Side-chain swaps in a minibinder for a DUF86 protein

The target was a DUF86 domain-containing protein from Pseudomonadota.

Target sequence: MDEFPGDHAEQVKEIYARFGLAIYQAQCLEHGLVNALVMLDLIPNERHKVKSRAQWEGLVDYFMDSKFELTLGKLIKSLSAVAAVPDNLAQDLASALKLRNYLAHHYFRERSEMFVSATGRRKMFDELIEWCDQLSKADDELSFVVAPAAAAAGLTPELQEKLFKELLERAQNSS

Starting binder: MSDDGFTDEELRVIAEYLSSISENGDSGEKKKAIKEIVEKYVGKGDPPLFIIAFYALFYFIMRRL

Structure prediction before any mutation:
């Protein structure tokens, strides 16, 4: 799976694929932050006021749309304003922000000399793998912090397991 | 803690299912399937839980598949 190809053209494709995955992982983290704000900000503040599913769907859609217009940095600040963020998550979110900005604005320009050689492409490949893992770890830590609020709202580990197993059962029965 | 408990084979089966119901480019069928799953276990009496559960499945799909 993580073997680096020997062919030049395949090496270039693999670098683009890993870069794309790192950017995608940063987008997953943004989604995770917006979901966290729904659970830690929106729901506690609105649960006693809003009763119908249609009203909730509209409220959540509006809230999520407005949060997705924020930068990653502003999302992280918003989380800190509504929750006690453990030091490990705060550090990993700050690192993820710097990494996303670097990938988006600097990566290929600053690696132009590395990109022309097989040795340089190997280093880029290994680096991008590590950065994908770093971004995914931040997302996992975020999910851990949010889990108690999700459970308090009724999304217990037991319910979540039932939902995931039902998805699997449907997938298995479709063949 | 972050481990969802699914094997690689199970995740592949789910990915193929979701891909097959979305093949015509209609993400609405994927969302409909997720809503049906959530409604089965949450019902209609707790709308904020319904919405949280919906986005938990959607987020799982986004991250894992």

Every structure and outcome here reflects a computed prediction of the interface, not a laboratory measurement.

For the binder carrying p.Glu36Arg and p.Pro47Ile, predicted binding was far lower than for the starting design, the initial baseline. Glu36 in helix 2 had formed a salt bridge with target Arg170, and Pro47 in helix 3 had rested against target Ser52, Arg53 and Trp56. The variant could not be placed reliably on the target. Repulsion between arginines or loss of proline's rigidity could have been responsible.

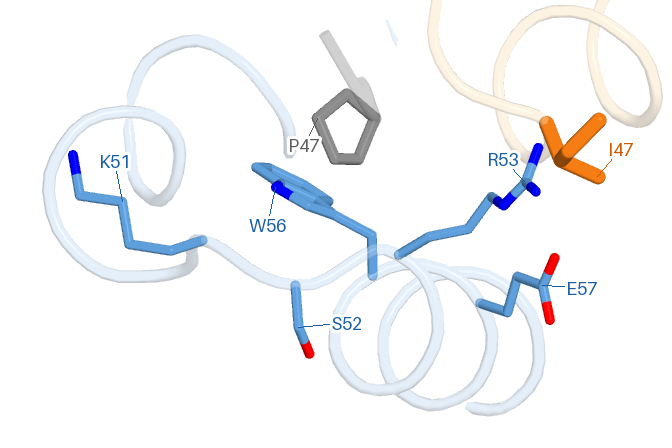
The p.Pro47Ile swap overlaid on the earlier pose near target Ser52, Arg53 and Trp56, with the old side chain gray, the new one orange and target residues blue. Each close-up shows one of several predicted models, with close polar atoms joined by dashes; the discussion ignores those that don't recur across predictions.

At a glance, p.Met62Gln with p.Arg63Asn seemed to hurt predicted binding. In helix 3, Gln62 kept a backbone hydrogen bond to target Tyr24 but lost methionine's packing against Cys28 and His31. Neutral Asn63 touched only Cys28, giving up arginine's salt bridges to target Asp139 and Asp140 and its hydrogen bonds to Ser136. Both the lost packing and the lost charge may have mattered.

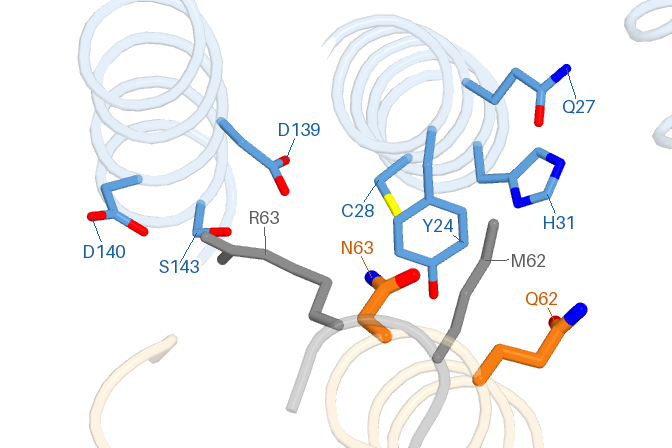
The p.Met62Gln and p.Arg63Asn swaps beside target Cys28, His31, Asp139 and Asp140.

What p.Phe6Tyr and p.Phe60Asn did was boost predicted binding. Tyr6, in a binder loop, kept phenylalanine's contacts with target Phe164 and Leu168, reached Lys165 and hydrogen-bonded to Glu161. Asn60 in helix 3 lost target Leu167 but stayed against Phe164 and hydrogen-bonded to Gln160. Polar groups probably suited the rim of this hydrophobic patch, though neither swap was tested alone. Both entered the baseline.

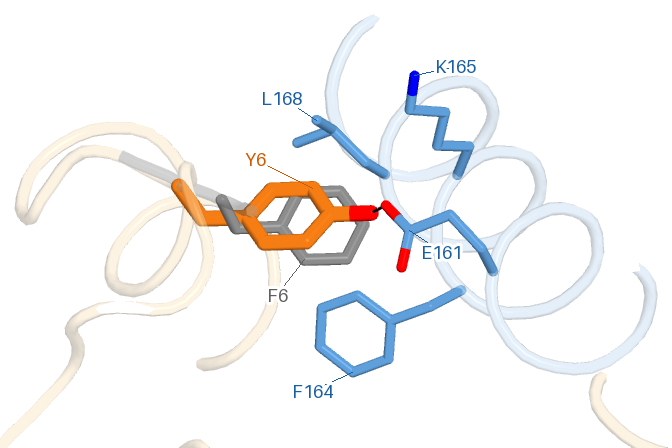
The p.Phe6Tyr swap among target Glu161, Phe164, Lys165 and Leu168.

Carrying p.Leu57Arg and p.Tyr59Asn, the design was predicted to bind far more weakly than the baseline. In helix 3, Leu57 had nestled against target Leu163 and Phe164, while Tyr59 had contacted His31 and Gly32 and hydrogen-bonded to Asp139. No dependable bound structure emerged. Plausibly, arginine brought charge into an oily patch, and asparagine was too short to replace the ring.

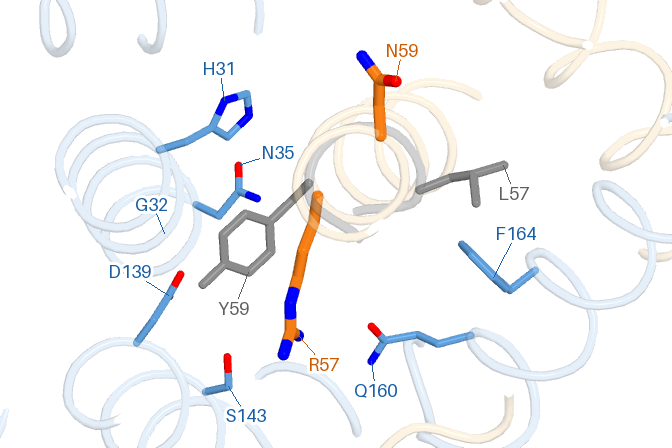
The p.Leu57Arg and p.Tyr59Asn swaps overlaid on the earlier pose near target His31, Asp139 and Phe164.

Once p.Tyr41Phe and p.Arg63Lys were made, the binder was expected to grip about as tightly as the baseline. Phe41 in helix 2 retained contact with target Lys162, Leu163 and Glu166, so the lost hydrogen bond to Glu166 appeared dispensable. Lys63 lost the salt bridge to target Asp139, kept the one to Asp140 and hydrogen-bonded to Ser143. Unlike asparagine earlier, it preserved a positive charge beside these acids. Neither swap was kept.

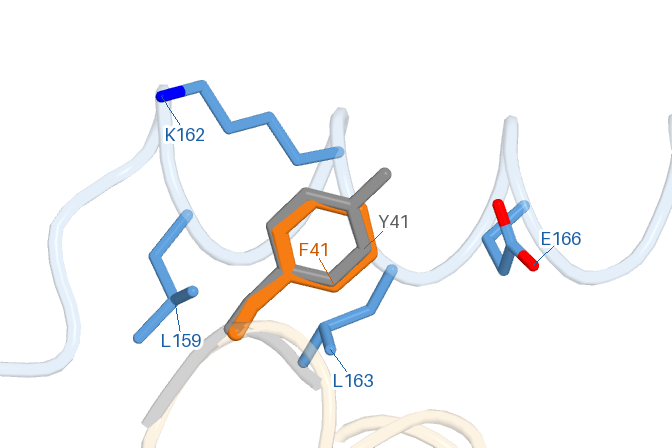
The p.Tyr41Phe swap against target Lys162, Leu163 and Glu166.

For p.Asp3Lys with p.Pro48Leu, predicted binding was higher. Binder loop position 3 had no steady target contact before or after. In helix 3, Pro48 had touched only target Trp56 in the baseline, whereas Leu48 also reached Ile43 and Arg47. Fuller hydrophobic packing was the more visible explanation, although the charge change could have contributed. Both swaps were carried forward.

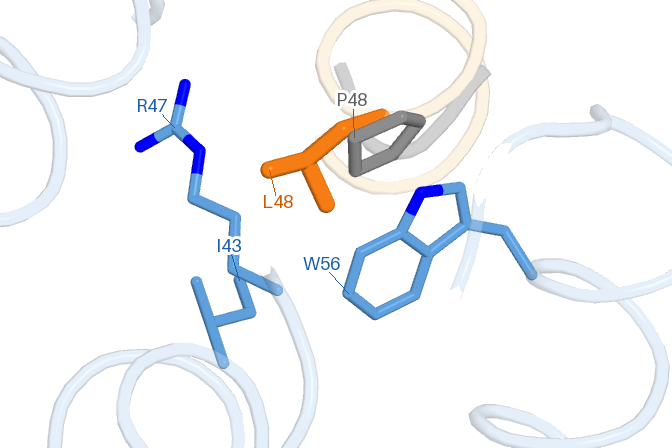
The p.Pro48Leu swap beside target Ile43, Arg47 and Trp56.

The pairing of p.Ile14Val and p.Ile52Leu seemed neutral for predicted binding. The smaller Val14 in helix 1 lost target Phe164 but held Leu167 and Leu168. Leu52 in helix 3 stayed on target Met39 and traded Leu155 for Ile43. Both sites remained hydrophobic, which may have sufficed. The baseline stood.

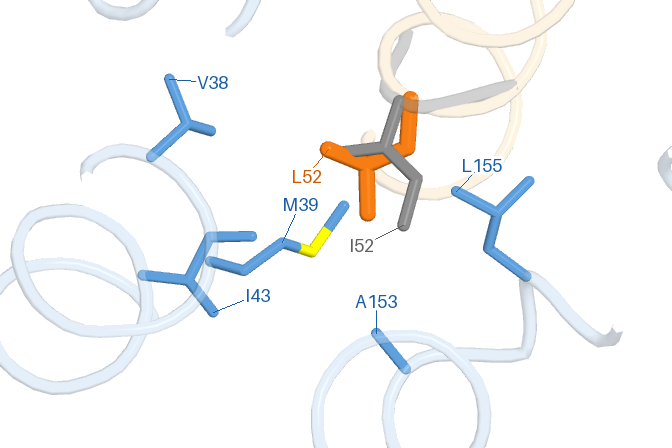
The p.Ile52Leu swap near target Met39, Ile43 and Leu155.

What p.Ile52Leu did alongside p.Ala56Ser was leave predicted binding about as it was. Leu52 made the same trade. Ser56 in helix 3 kept alanine's contact with target Leu155 and added a hydrogen bond to Gln160. Such bonds replace bonds to water, which may explain why no gain appeared. Neither swap was retained.

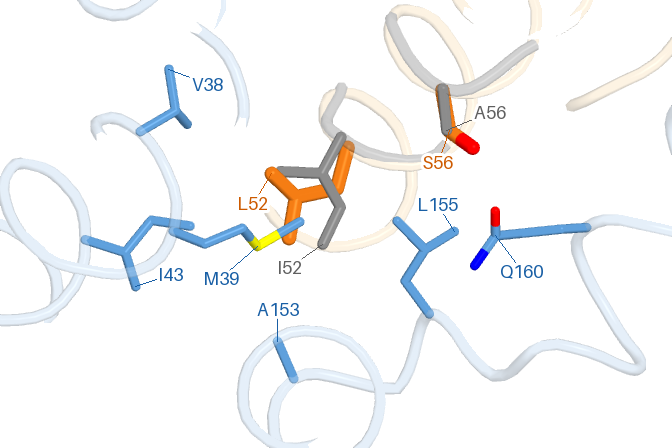
The p.Ile52Leu and p.Ala56Ser swaps near target Met39, Ile43, Leu155 and Gln160.

Carrying p.Ile34Leu and p.Ala56Ser, the design probably bound no differently from the baseline, by prediction. Ile34 in helix 2 had lacked a steady target contact, and leucine only grazed target Leu167. Ser56 again bonded to target Gln160 without evident benefit. The baseline was unchanged.

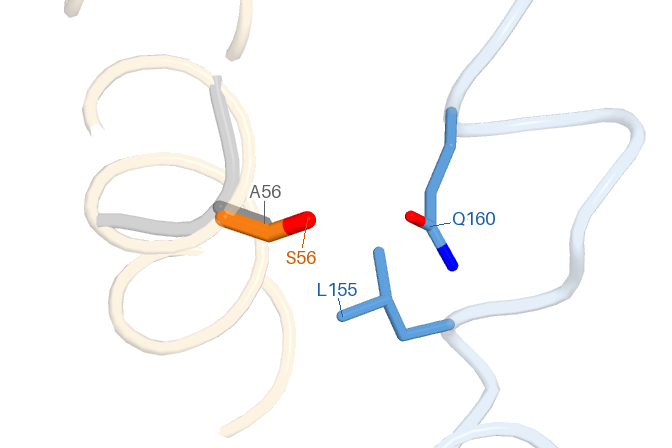
The p.Ala56Ser swap beside target Leu155 and Gln160.

Once p.Glu39Asp and p.Ile51Val were made, the modelled grip roughly matched the baseline's. Glu39 in helix 2 had only brushed target Arg53, whereas Asp39 formed a salt bridge with it. Val51 in helix 3 kept isoleucine's contacts with target Glu57 and Val60 and added Trp56. These additions brought no apparent advantage, and both swaps were dropped.

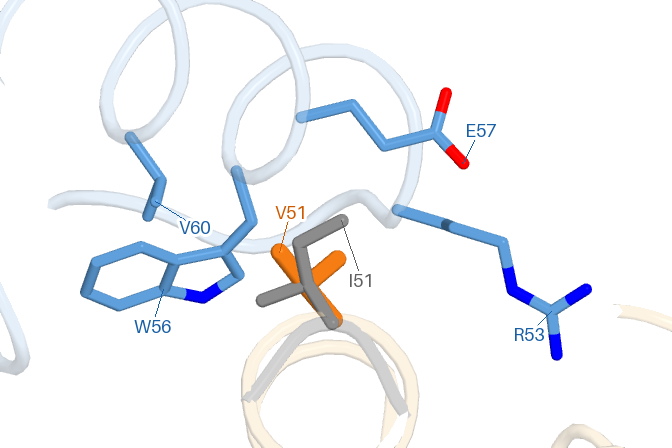
The p.Ile51Val swap near target Trp56, Glu57 and Val60.

For p.Leu18Trp with p.Ile37Gln, predicted binding was far lower. Trp18 leaned on target Leu167, which leucine had scarcely reached. In helix 2, Ile37 had spanned target Leu163, Glu166, Leu167 and Arg170, but Gln37 kept only Glu166. The salt bridges from binder Glu36 and Lys40 also vanished. Losing a hydrophobic anchor probably loosened this helix, though tryptophan's bulk could also have displaced it.

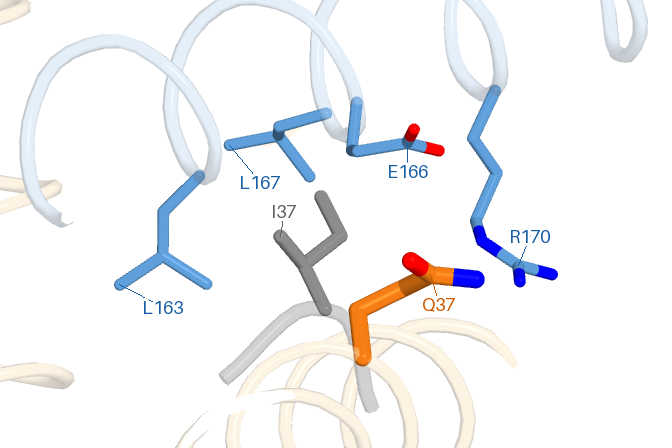
The p.Ile37Gln swap facing target Leu163, Glu166, Leu167 and Arg170.

The combination of p.Ile14Val and p.Val38Arg seemed to hurt predicted binding severely. Val14 kept isoleucine's contacts with target Phe164, Leu167 and Leu168. In helix 2, Val38 had touched target Leu163, whereas Arg38 lay against the like-charged Arg53, and binder Ile37 lost Leu163 too. Since Val14 had been tolerated earlier, arginine was the likelier cause.

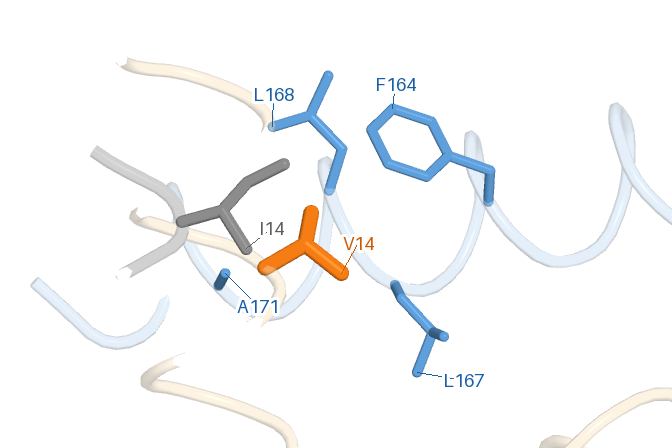
The p.Ile14Val swap near target Phe164, Leu167 and Leu168.

What p.Lys35Tyr and p.Tyr41Trp did was leave predicted binding essentially level. In helix 2, Tyr35 removed a positive charge near target Arg53 and hydrogen-bonded to Glu57. Trp41 reproduced tyrosine's contacts, including the hydrogen bond to target Glu166. Position 41 thus appeared to accept any of the aromatic rings tried. The baseline stayed.

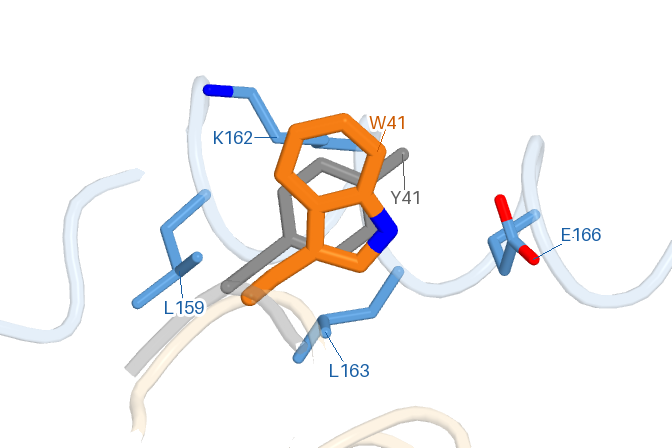
The p.Tyr41Trp swap against target Lys162, Leu163 and Glu166.

Carrying p.Glu10Ile and p.Leu48Asn, the design was a far weaker predicted binder than the baseline. Ile10 in helix 1 added target Phe164 to its Leu168 contact, but binder Tyr6 lost its hold on Glu161, Lys165 and Leu168. Asn48 hydrogen-bonded to target Trp56 while losing Ile43 and Arg47. This fitted a need for hydrophobic bulk at position 48, although the disturbance around Tyr6 could also have counted.

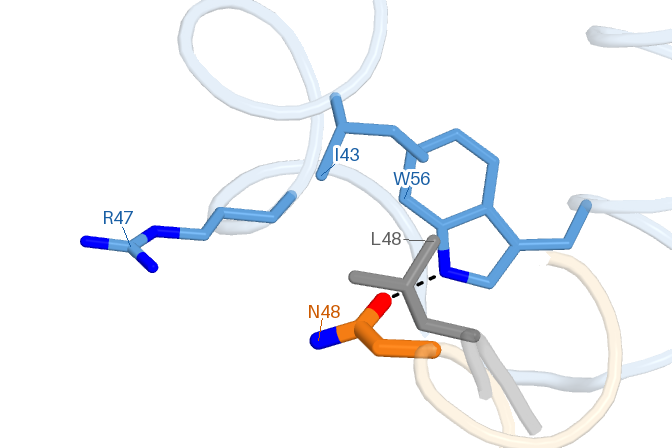
The p.Leu48Asn swap beside target Ile43, Arg47 and Trp56.

Once p.Lys30Val and p.Ile52Leu were made, the binder was expected to hold on about as firmly as the baseline. Position 30 in helix 2 made no steady target contact with either side chain. Leu52 again exchanged target Leu155 for Ile43, suggesting that either isomer suited the site. Neither swap was adopted.

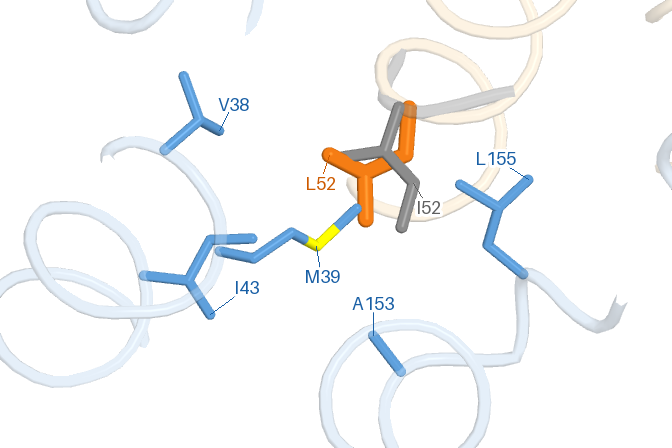
The p.Ile52Leu swap among target Met39, Ile43 and Leu155.

For p.Tyr6Trp with p.Glu10Asn, predicted binding was lower. Trp6 touched only target Phe164, losing tyrosine's hydrogen bond to Glu161 and its contacts with Lys165 and Leu168. Asn10 kept glutamate's contact with target Leu168. The larger ring probably fitted poorly, but both variants that removed Glu10 fared worse, so its role remained open.

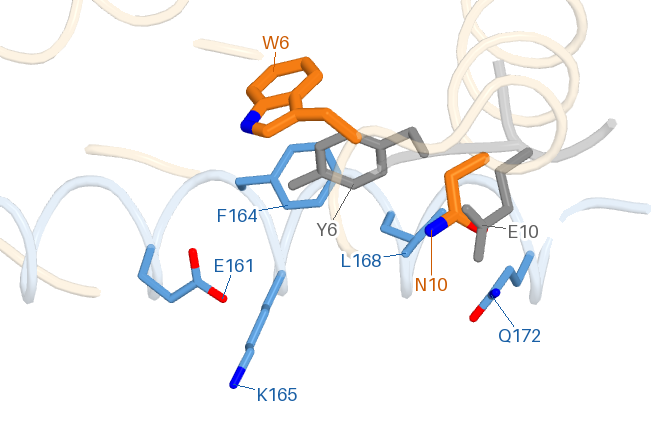
The p.Tyr6Trp and p.Glu10Asn swaps near target Glu161, Phe164, Lys165 and Leu168.

The best design overall carried p.Asp3Lys, p.Phe6Tyr, p.Pro48Leu and p.Phe60Asn. It was predicted to bind better than the start, with a confidently modelled interface.

Final binder: MSKDGYTDEELRVIAEYLSSISENGDSGEKKKAIKEIVEKYVGKGDPLLFIIAFYALFYNIMRRL

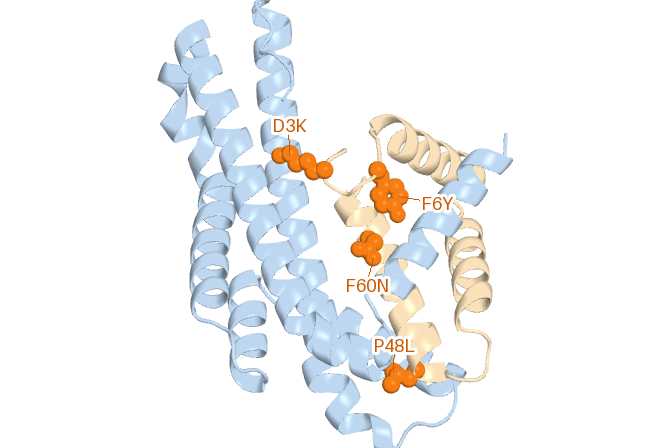
The final complex, with the target pale blue, the binder pale orange and side chains that differ from the start as orange spheres.

The predictions favored hydrophobic binder residues at 14, 37, 38 and 57 against target Leu163, Phe164, Leu167 and Leu168, with an aromatic ring at 41. At the rim of that patch, they favored Tyr6 and Asn60, bonding to target Glu161 and Gln160. Elsewhere, they favored leucine at 48 against target Ile43 and Trp56, aliphatic side chains at 51 and 52, retention of Tyr59 and Met62 near target His31, and a positive charge at 63 beside target Asp140.

They disfavored polar or charged replacements at the hydrophobic sites, tryptophan at 6, and new arginines facing target Arg53 or Arg170. An extra hydrogen bond or salt bridge did not reliably improve predicted binding. Because the swaps came in pairs, each single-position preference remained an inference.